User: The target is dephosphorylated heptaprenylglyceryl phosphate O-acetyltransferase.

Target sequence: MARRTDRYHVGTTNPLWHMYRTVSFFKVMWCFSIITIGRFSPSLRFKNAMYRTCLRMKIGDRTALALMVMPDTMFPERISIGSNTIIGFNTTILCHEYLTTEYRIGNVTIGSDVLIGANVTILPGVTIGDGAVIGAGSVVHRDILPNERVSSQPLRRHEM

Starting minibinder: SEIRREIRKAADLAMAIDEEAESPEEKRRYARRFLRQFGRVLRRVRAEGGRGIYMLLLRFLEELFDESMPEEFRREFRAILRAQ

Structure prediction before any mutation:
Amino acid sequence: MARRTDRYHVGTTNPLWHMYRTVSFFKVMWCFSIITIGRFSPSLRFKNAMYRTCLRMKIGDRTALALMVMPDTMFPERISIGSNTIIGFNTTILCHEYLTTEYRIGNVTIGSDVLIGANVTILPGVTIGDGAVIGAGSVVHRDILPNERVSSQPLRRHEM
Amino acid sequence: SEIRREIRKAADLAMAIDEEAESPEEKRRYARRFLRQFGRVLRRVRAEGGRGIYMLLLRFLEELFDESMPEEFRREFRAILRAQ
């Protein structure tokens, strides 16, 4: 239920105005530049190598990051992905949350043989078990068990 | 390869600032080392990559980071981009 995050209270000004007190500008500059290059790259091999080397992301063999995947720009090193996993188009992996009165930092661990659909948002501090399937458009705000199949939003008929 | 080695050095410096620097002065030292290494990476990209891609990269970096760069490093950052 509760996500595993470190939580830091801030004063009267939201932490985004002071973000470089919690992470170096130069780290963010580096990470953002690498991610910008990578998210537009269609080469799976190049992208994995670049993210492993430049961002210290842990990415297992044969894992495929689709186009427009957005790893955390402040703490990409807190992302761990197993082998043979698919991260779908435009999915975002967050290791930080900046709120109005606090900020949170957490790891994201994604197992092997996981299928994550397009346009998924993964919040900090979750573990997604091996073989899990996450439906497109979902928000992952809790741990997902191995082989669990989940989605956040079923289709709805508006004339019910 | 040599460009990969230079990129890894830049990555290590970028990541080390928050992990290894214990004072504002140490953070500034790491930041200056990072900027010098970043300049070396850009020179290597120019030498080994296509000129068109290199010029787009320089424009991208200037447009996104010039005004956000902490004032004390802005002159050095501009010099690195413009010397290329």

Expert: Every structure and every effect on binding here is a computer prediction, not a measurement.

User: What does D18H, in the binder's first helix, do?

Expert: Its predicted effect is negative. Asp18 lies against the target's loop residues Val23 and Ser24 and hydrogen-bonds to the Ser24 backbone. The His18 design has no reliable bound position, so its contacts are unknown, but a bulkier ring may be unable to reproduce that bond. The starting sequence remains the working design.

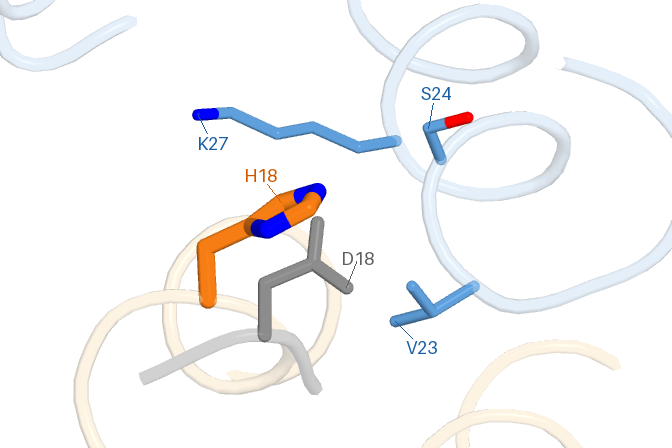
D18H near target Val23, Ser24 and Lys27, with the old side chain in gray, the new one in orange and target residues in blue. Only one of the repeated predictions is pictured each time, with dashes for its possible hydrogen bonds; only those that persist from model to model count as bonds in the text.

User: And D12P, in the same helix?

Expert: The predicted effect is neutral, and the swap is not kept. Asp12 forms a salt bridge with target Arg56, which Pro12 only grazes, and binder Arg8 loses its contact with target Thr53. Proline also tends to disrupt helices, so the contacts do not explain why this design holds level.

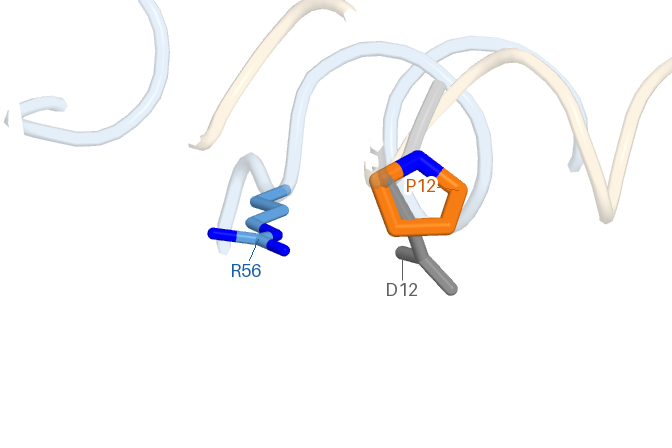
D12P beside target Arg56.

User: What about L35A in the second helix?

Expert: This swap has a negative predicted effect. Leu35 rests against target Phe26, while the alanine design cannot be placed with confidence. A lone methyl group probably covers too little of the aromatic ring.

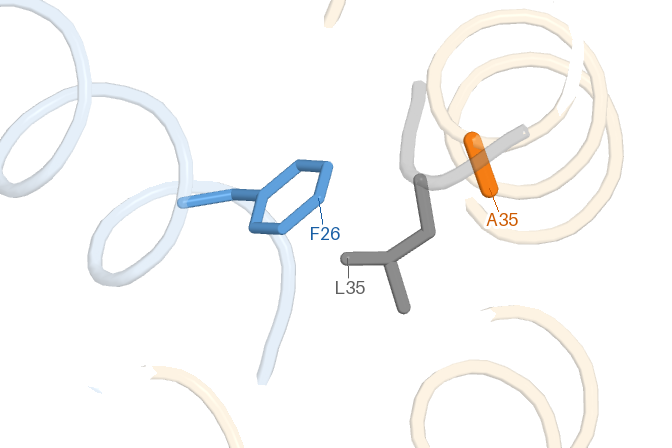
L35A beside target Phe26.

User: How does M69I fare, in the loop after the third helix?

Expert: The prediction is negative. Met69 touches both Phe25 and Phe26 of the target, and with isoleucine the binding geometry is uncertain. Both residues are hydrophobic, so methionine's length and flexibility may be what suits these rings.

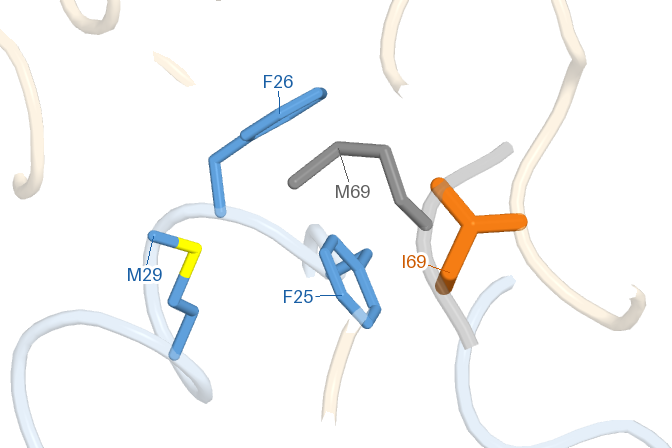
M69I overlaid on the earlier design's pose, with target Phe25, Phe26 and Met29.

User: And its neighbor, S68W?

Expert: That is also predicted to be negative. The small Ser68 sits against target Phe25, and no dependable arrangement emerges for Trp68. The indole could be too bulky for this part of the loop.

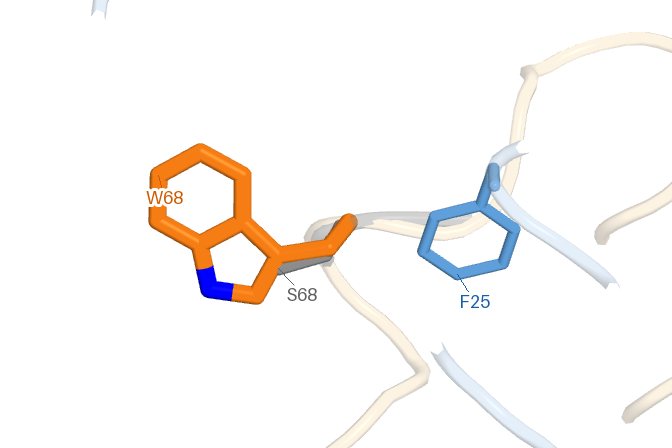
S68W beside target Phe25.

User: What happens with A10F in the first helix?

Expert: The predicted effect is strongly negative. Ala10 lies directly against target Trp30. The Phe10 design yields no trustworthy complex, but a likely reading is that alanine leaves room for the tryptophan and a phenyl ring crowds it out.

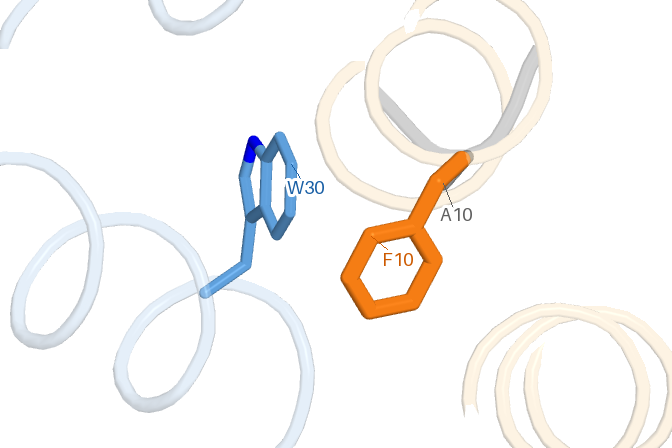
A10F beside target Trp30.

User: What does A31I do in the second helix?

Expert: It comes out negative in the predictions. Ala31 meets target Phe26, and where Ile31 would sit is unresolved in this design. Its larger, branched side chain may fit less comfortably there, and it favors a helix less than alanine does.

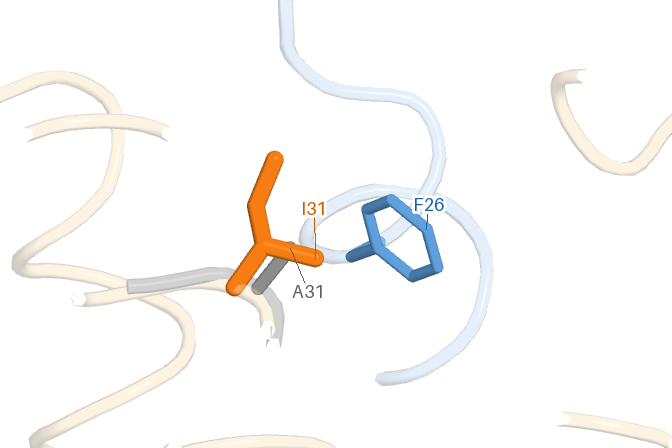
A31I beside target Phe26.

User: How about D18N/A31L/L64V together?

Expert: Their combined predicted effect is negative. Beforehand, binder Asp18 bonds to the backbone of target Ser24, Ala31 meets target Phe26, and Leu64, in the third helix, just brushes target Phe32. The new contacts are too uncertain to read. Lost charge at 18 or added bulk at 31 would fit the single swaps, but no one change can be blamed.

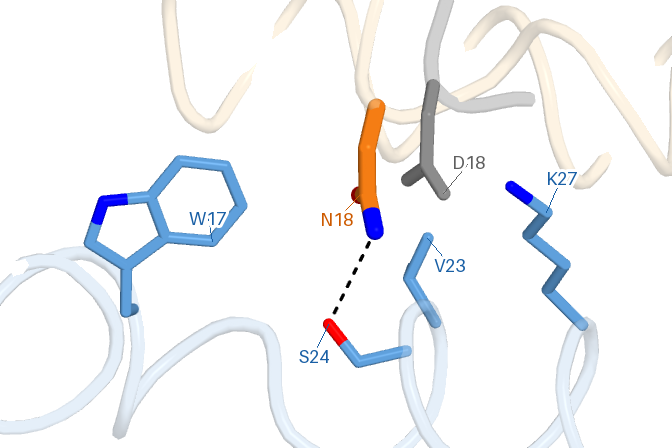
D18N with target Trp17, Val23, Ser24 and Lys27.

User: What about F38D in the second helix?

Expert: A large negative effect is predicted. Phe38 makes a hydrophobic contact with target Met29, and the aspartate design has no clear docking position. The swap probably removes useful nonpolar surface while putting a charge where water cannot easily reach it.

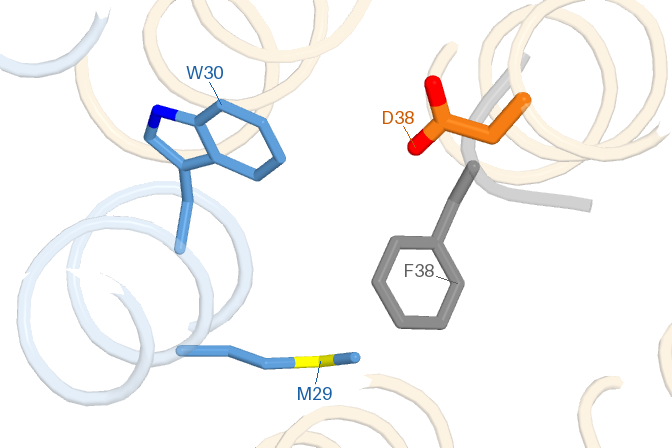
F38D overlaid on the earlier design's pose, with target Met29 and Trp30.

User: And F65I in the third helix?

Expert: Here the predicted effect is negative. Phe65 spans target Phe25, Met29 and Phe32, whereas the placement of the Ile65 design is doubtful. Isoleucine keeps the hydrophobic character but presumably lacks the ring's reach across this patch.

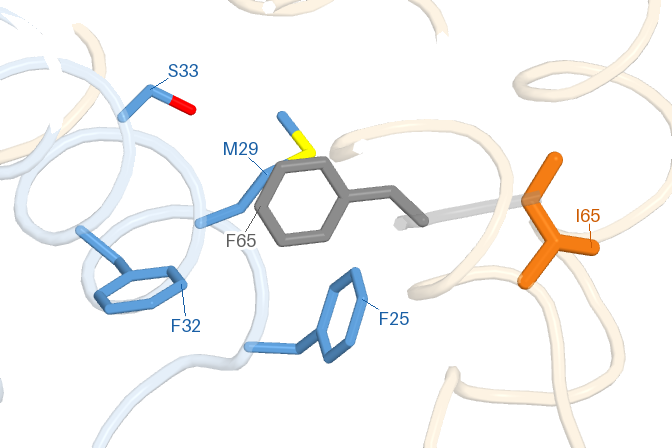
F65I with target Phe25, Met29, Phe32 and Ser33.

User: What does M69V give?

Expert: It gives a negative predicted effect. Met69 reaches target Phe25 and Phe26, and the valine design cannot be positioned reliably. Valine and isoleucine both branch close to the backbone, which supports the idea that this site prefers a longer, unbranched chain.

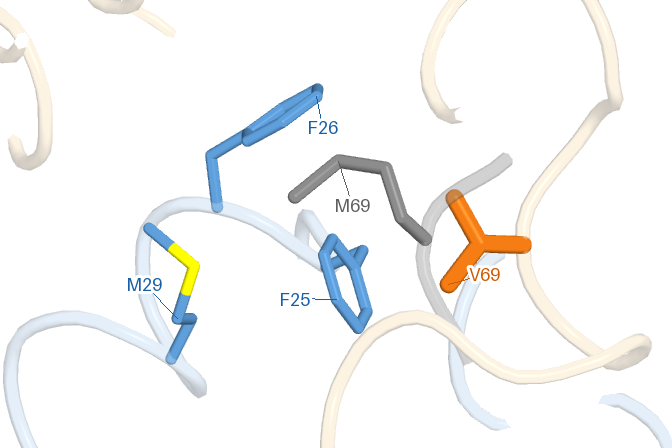
M69V with target Phe25, Phe26 and Met29.

User: How does S68P fare?

Expert: The predicted effect is positive, and this becomes the working design. Pro68 rests against target Phe25 just as serine does, so the contacts alone do not explain the gain. Proline may stiffen the loop and offer a compact nonpolar surface without tryptophan's bulk.

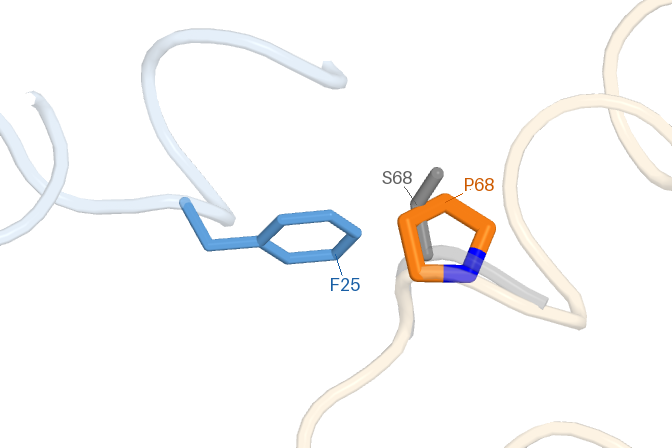
S68P beside target Phe25.

User: With Pro68 in place, what does M15Q do in the first helix?

Expert: Its effect is predicted to be strongly negative. Met15 nestles among target Lys27, Leu55 and Arg56, while the glutamine design gives no credible bound arrangement. Glutamine is similar in length, so its polar amide may be a poor match for the leucine and the nonpolar stems of the two charged residues.

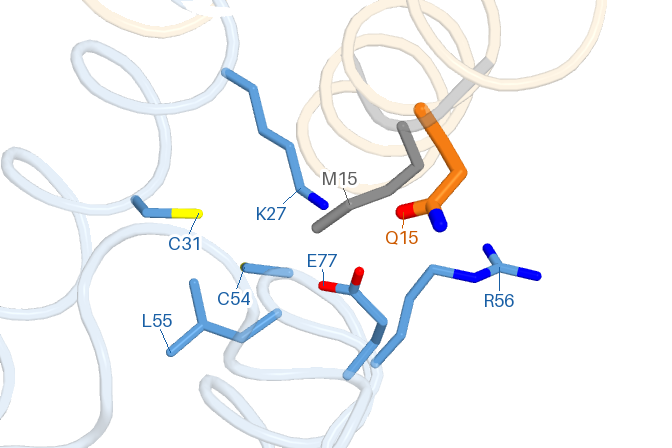
M15Q with target Lys27, Cys31, Cys54, Leu55, Arg56 and Glu77.

User: What about R8L/I53V/L64D?

Expert: Together they have a positive predicted effect, and all three join Pro68 in the working design. In the first helix, Leu8 keeps arginine's contact with target Thr53. In the third, binder Val53 lightly touches target Ile37, where Ile53 has no stable contact, and Asp64 gives up leucine's faint contact with target Phe32. Compared with the previous working design, binder Leu57 and Phe60 also gain contacts with target Ile37 and Ser33, respectively. The third helix may be settling more snugly, but the credit cannot be assigned to one swap.

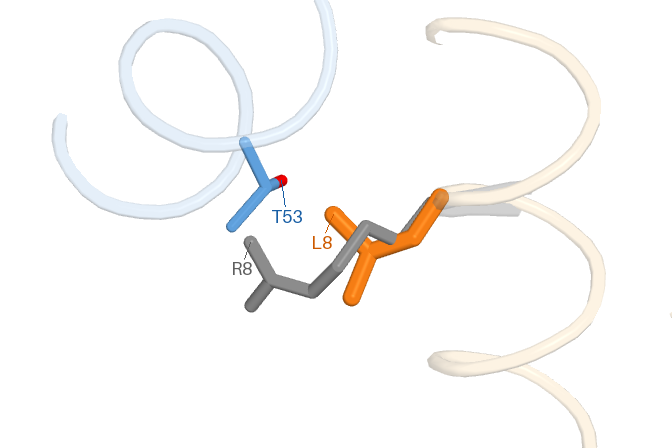
R8L beside target Thr53.

User: And F60I, in that third helix?

Expert: The prediction is positive, so Ile60 enters the working design. It meets the same target residues as Phe60, namely Phe32, Ser33 and Thr36, and binder Leu56 now leans on target Ile37. The smaller side chain may let the neighboring helical turn approach the target.

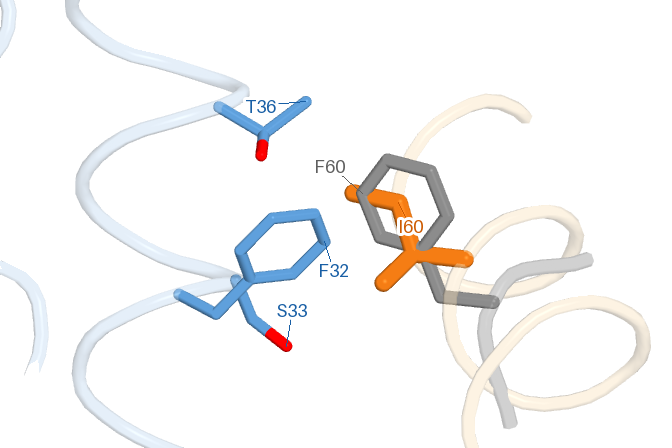
F60I with target Phe32, Ser33 and Thr36.

User: What happens with D18K/F34W/L56V?

Expert: This design has a strongly negative predicted effect. In the working design, Asp18 bonds to the backbone of target Ser24, Phe34 in the second helix fits among target Phe26, Met29 and Trp30, and Leu56 meets target Ile37. The altered complex is too uncertain to interpret. A lost hydrogen bond, crowding at 34 and shorter reach at 56 could each contribute.

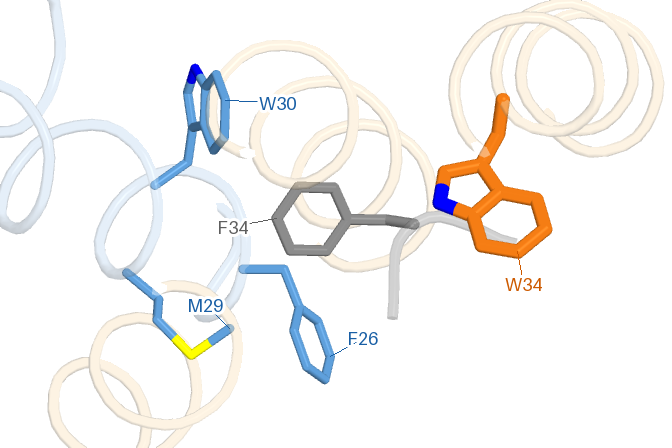
F34W overlaid on the earlier design's pose, with target Phe26, Met29 and Trp30.

User: How about R4M/A31I/F77Y?

Expert: The predicted effect is negative and large, so the working design stays as it is. In the first helix, Met4 loses arginine's slight touch on target Thr53. Ile31 keeps alanine's contact with target Phe26, and Tyr77 in the fourth helix sits against target Met29, which Phe77 only skims. Binder Met15 gains contact with target Glu77, but binder Ile17 and Leu56 part from target Phe26 and Ile37, respectively. Extra bulk may shift the binder. A31I is unfavorable alone in the starting design, though its share here is unknown.

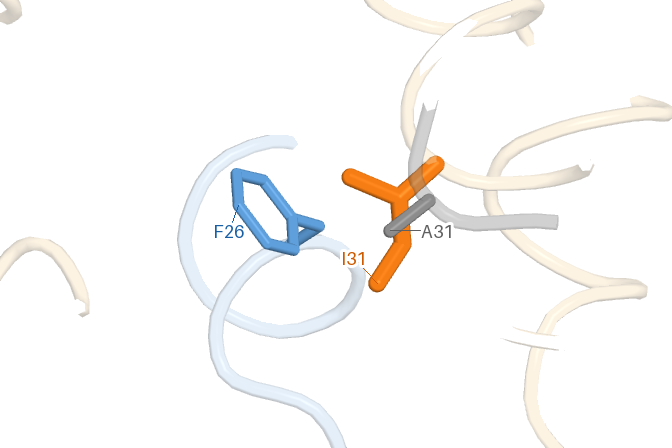
A31I beside target Phe26.

User: Which design comes out best overall?

Expert: The one carrying R8L/I53V/F60I/L64D/S68P. Against the start its predicted effect is strongly positive, and its interface is modelled with confidence.

Final sequence: SEIRREILKAADLAMAIDEEAESPEEKRRYARRFLRQFGRVLRRVRAEGGRGVYMLLLRILEEDFDEPMPEEFRREFRAILRAQ

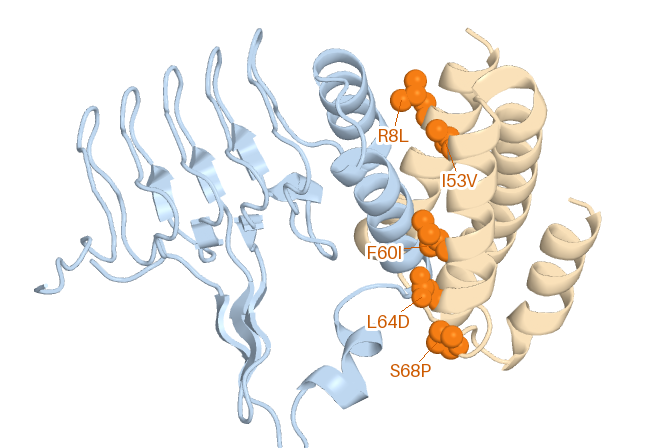
The whole final complex, with the target in pale blue, the binder in pale orange and side chains that differ from the start as orange spheres.

User: What does this target want from a binder?

Expert: The predictions favor a closely fitted hydrophobic surface over the target helix running from Phe25 to Ile37. On the binder, aromatic Phe34 and Phe38 cover target Met29 and Trp30, and Phe65 bridges target Phe25, Met29 and Phe32. Leu35, a flexible Met69 and Phe73 surround target Phe26, although position 73 is never varied. Small alanines are favored at 10 and 31, facing the target's Trp30 and Phe26 rings.

Along the binder's first helix, the predictions favor a long nonpolar Met15 and an Asp18 that can accept a hydrogen bond from the target's Ser24 backbone. The salt bridge from Asp12 appears dispensable. A compact proline suits loop position 68, and isoleucine is preferred to phenylalanine at 60, while Leu8, Val53 and Asp64 are supported only as a set.

The changes to avoid, on these predictions, are added bulk at binder positions 10 and 31, tryptophan at 68, smaller side chains at 35 and 65, and branching near the backbone at 69. So are replacing Asp18 and putting polar groups in place of Met15 or Phe38.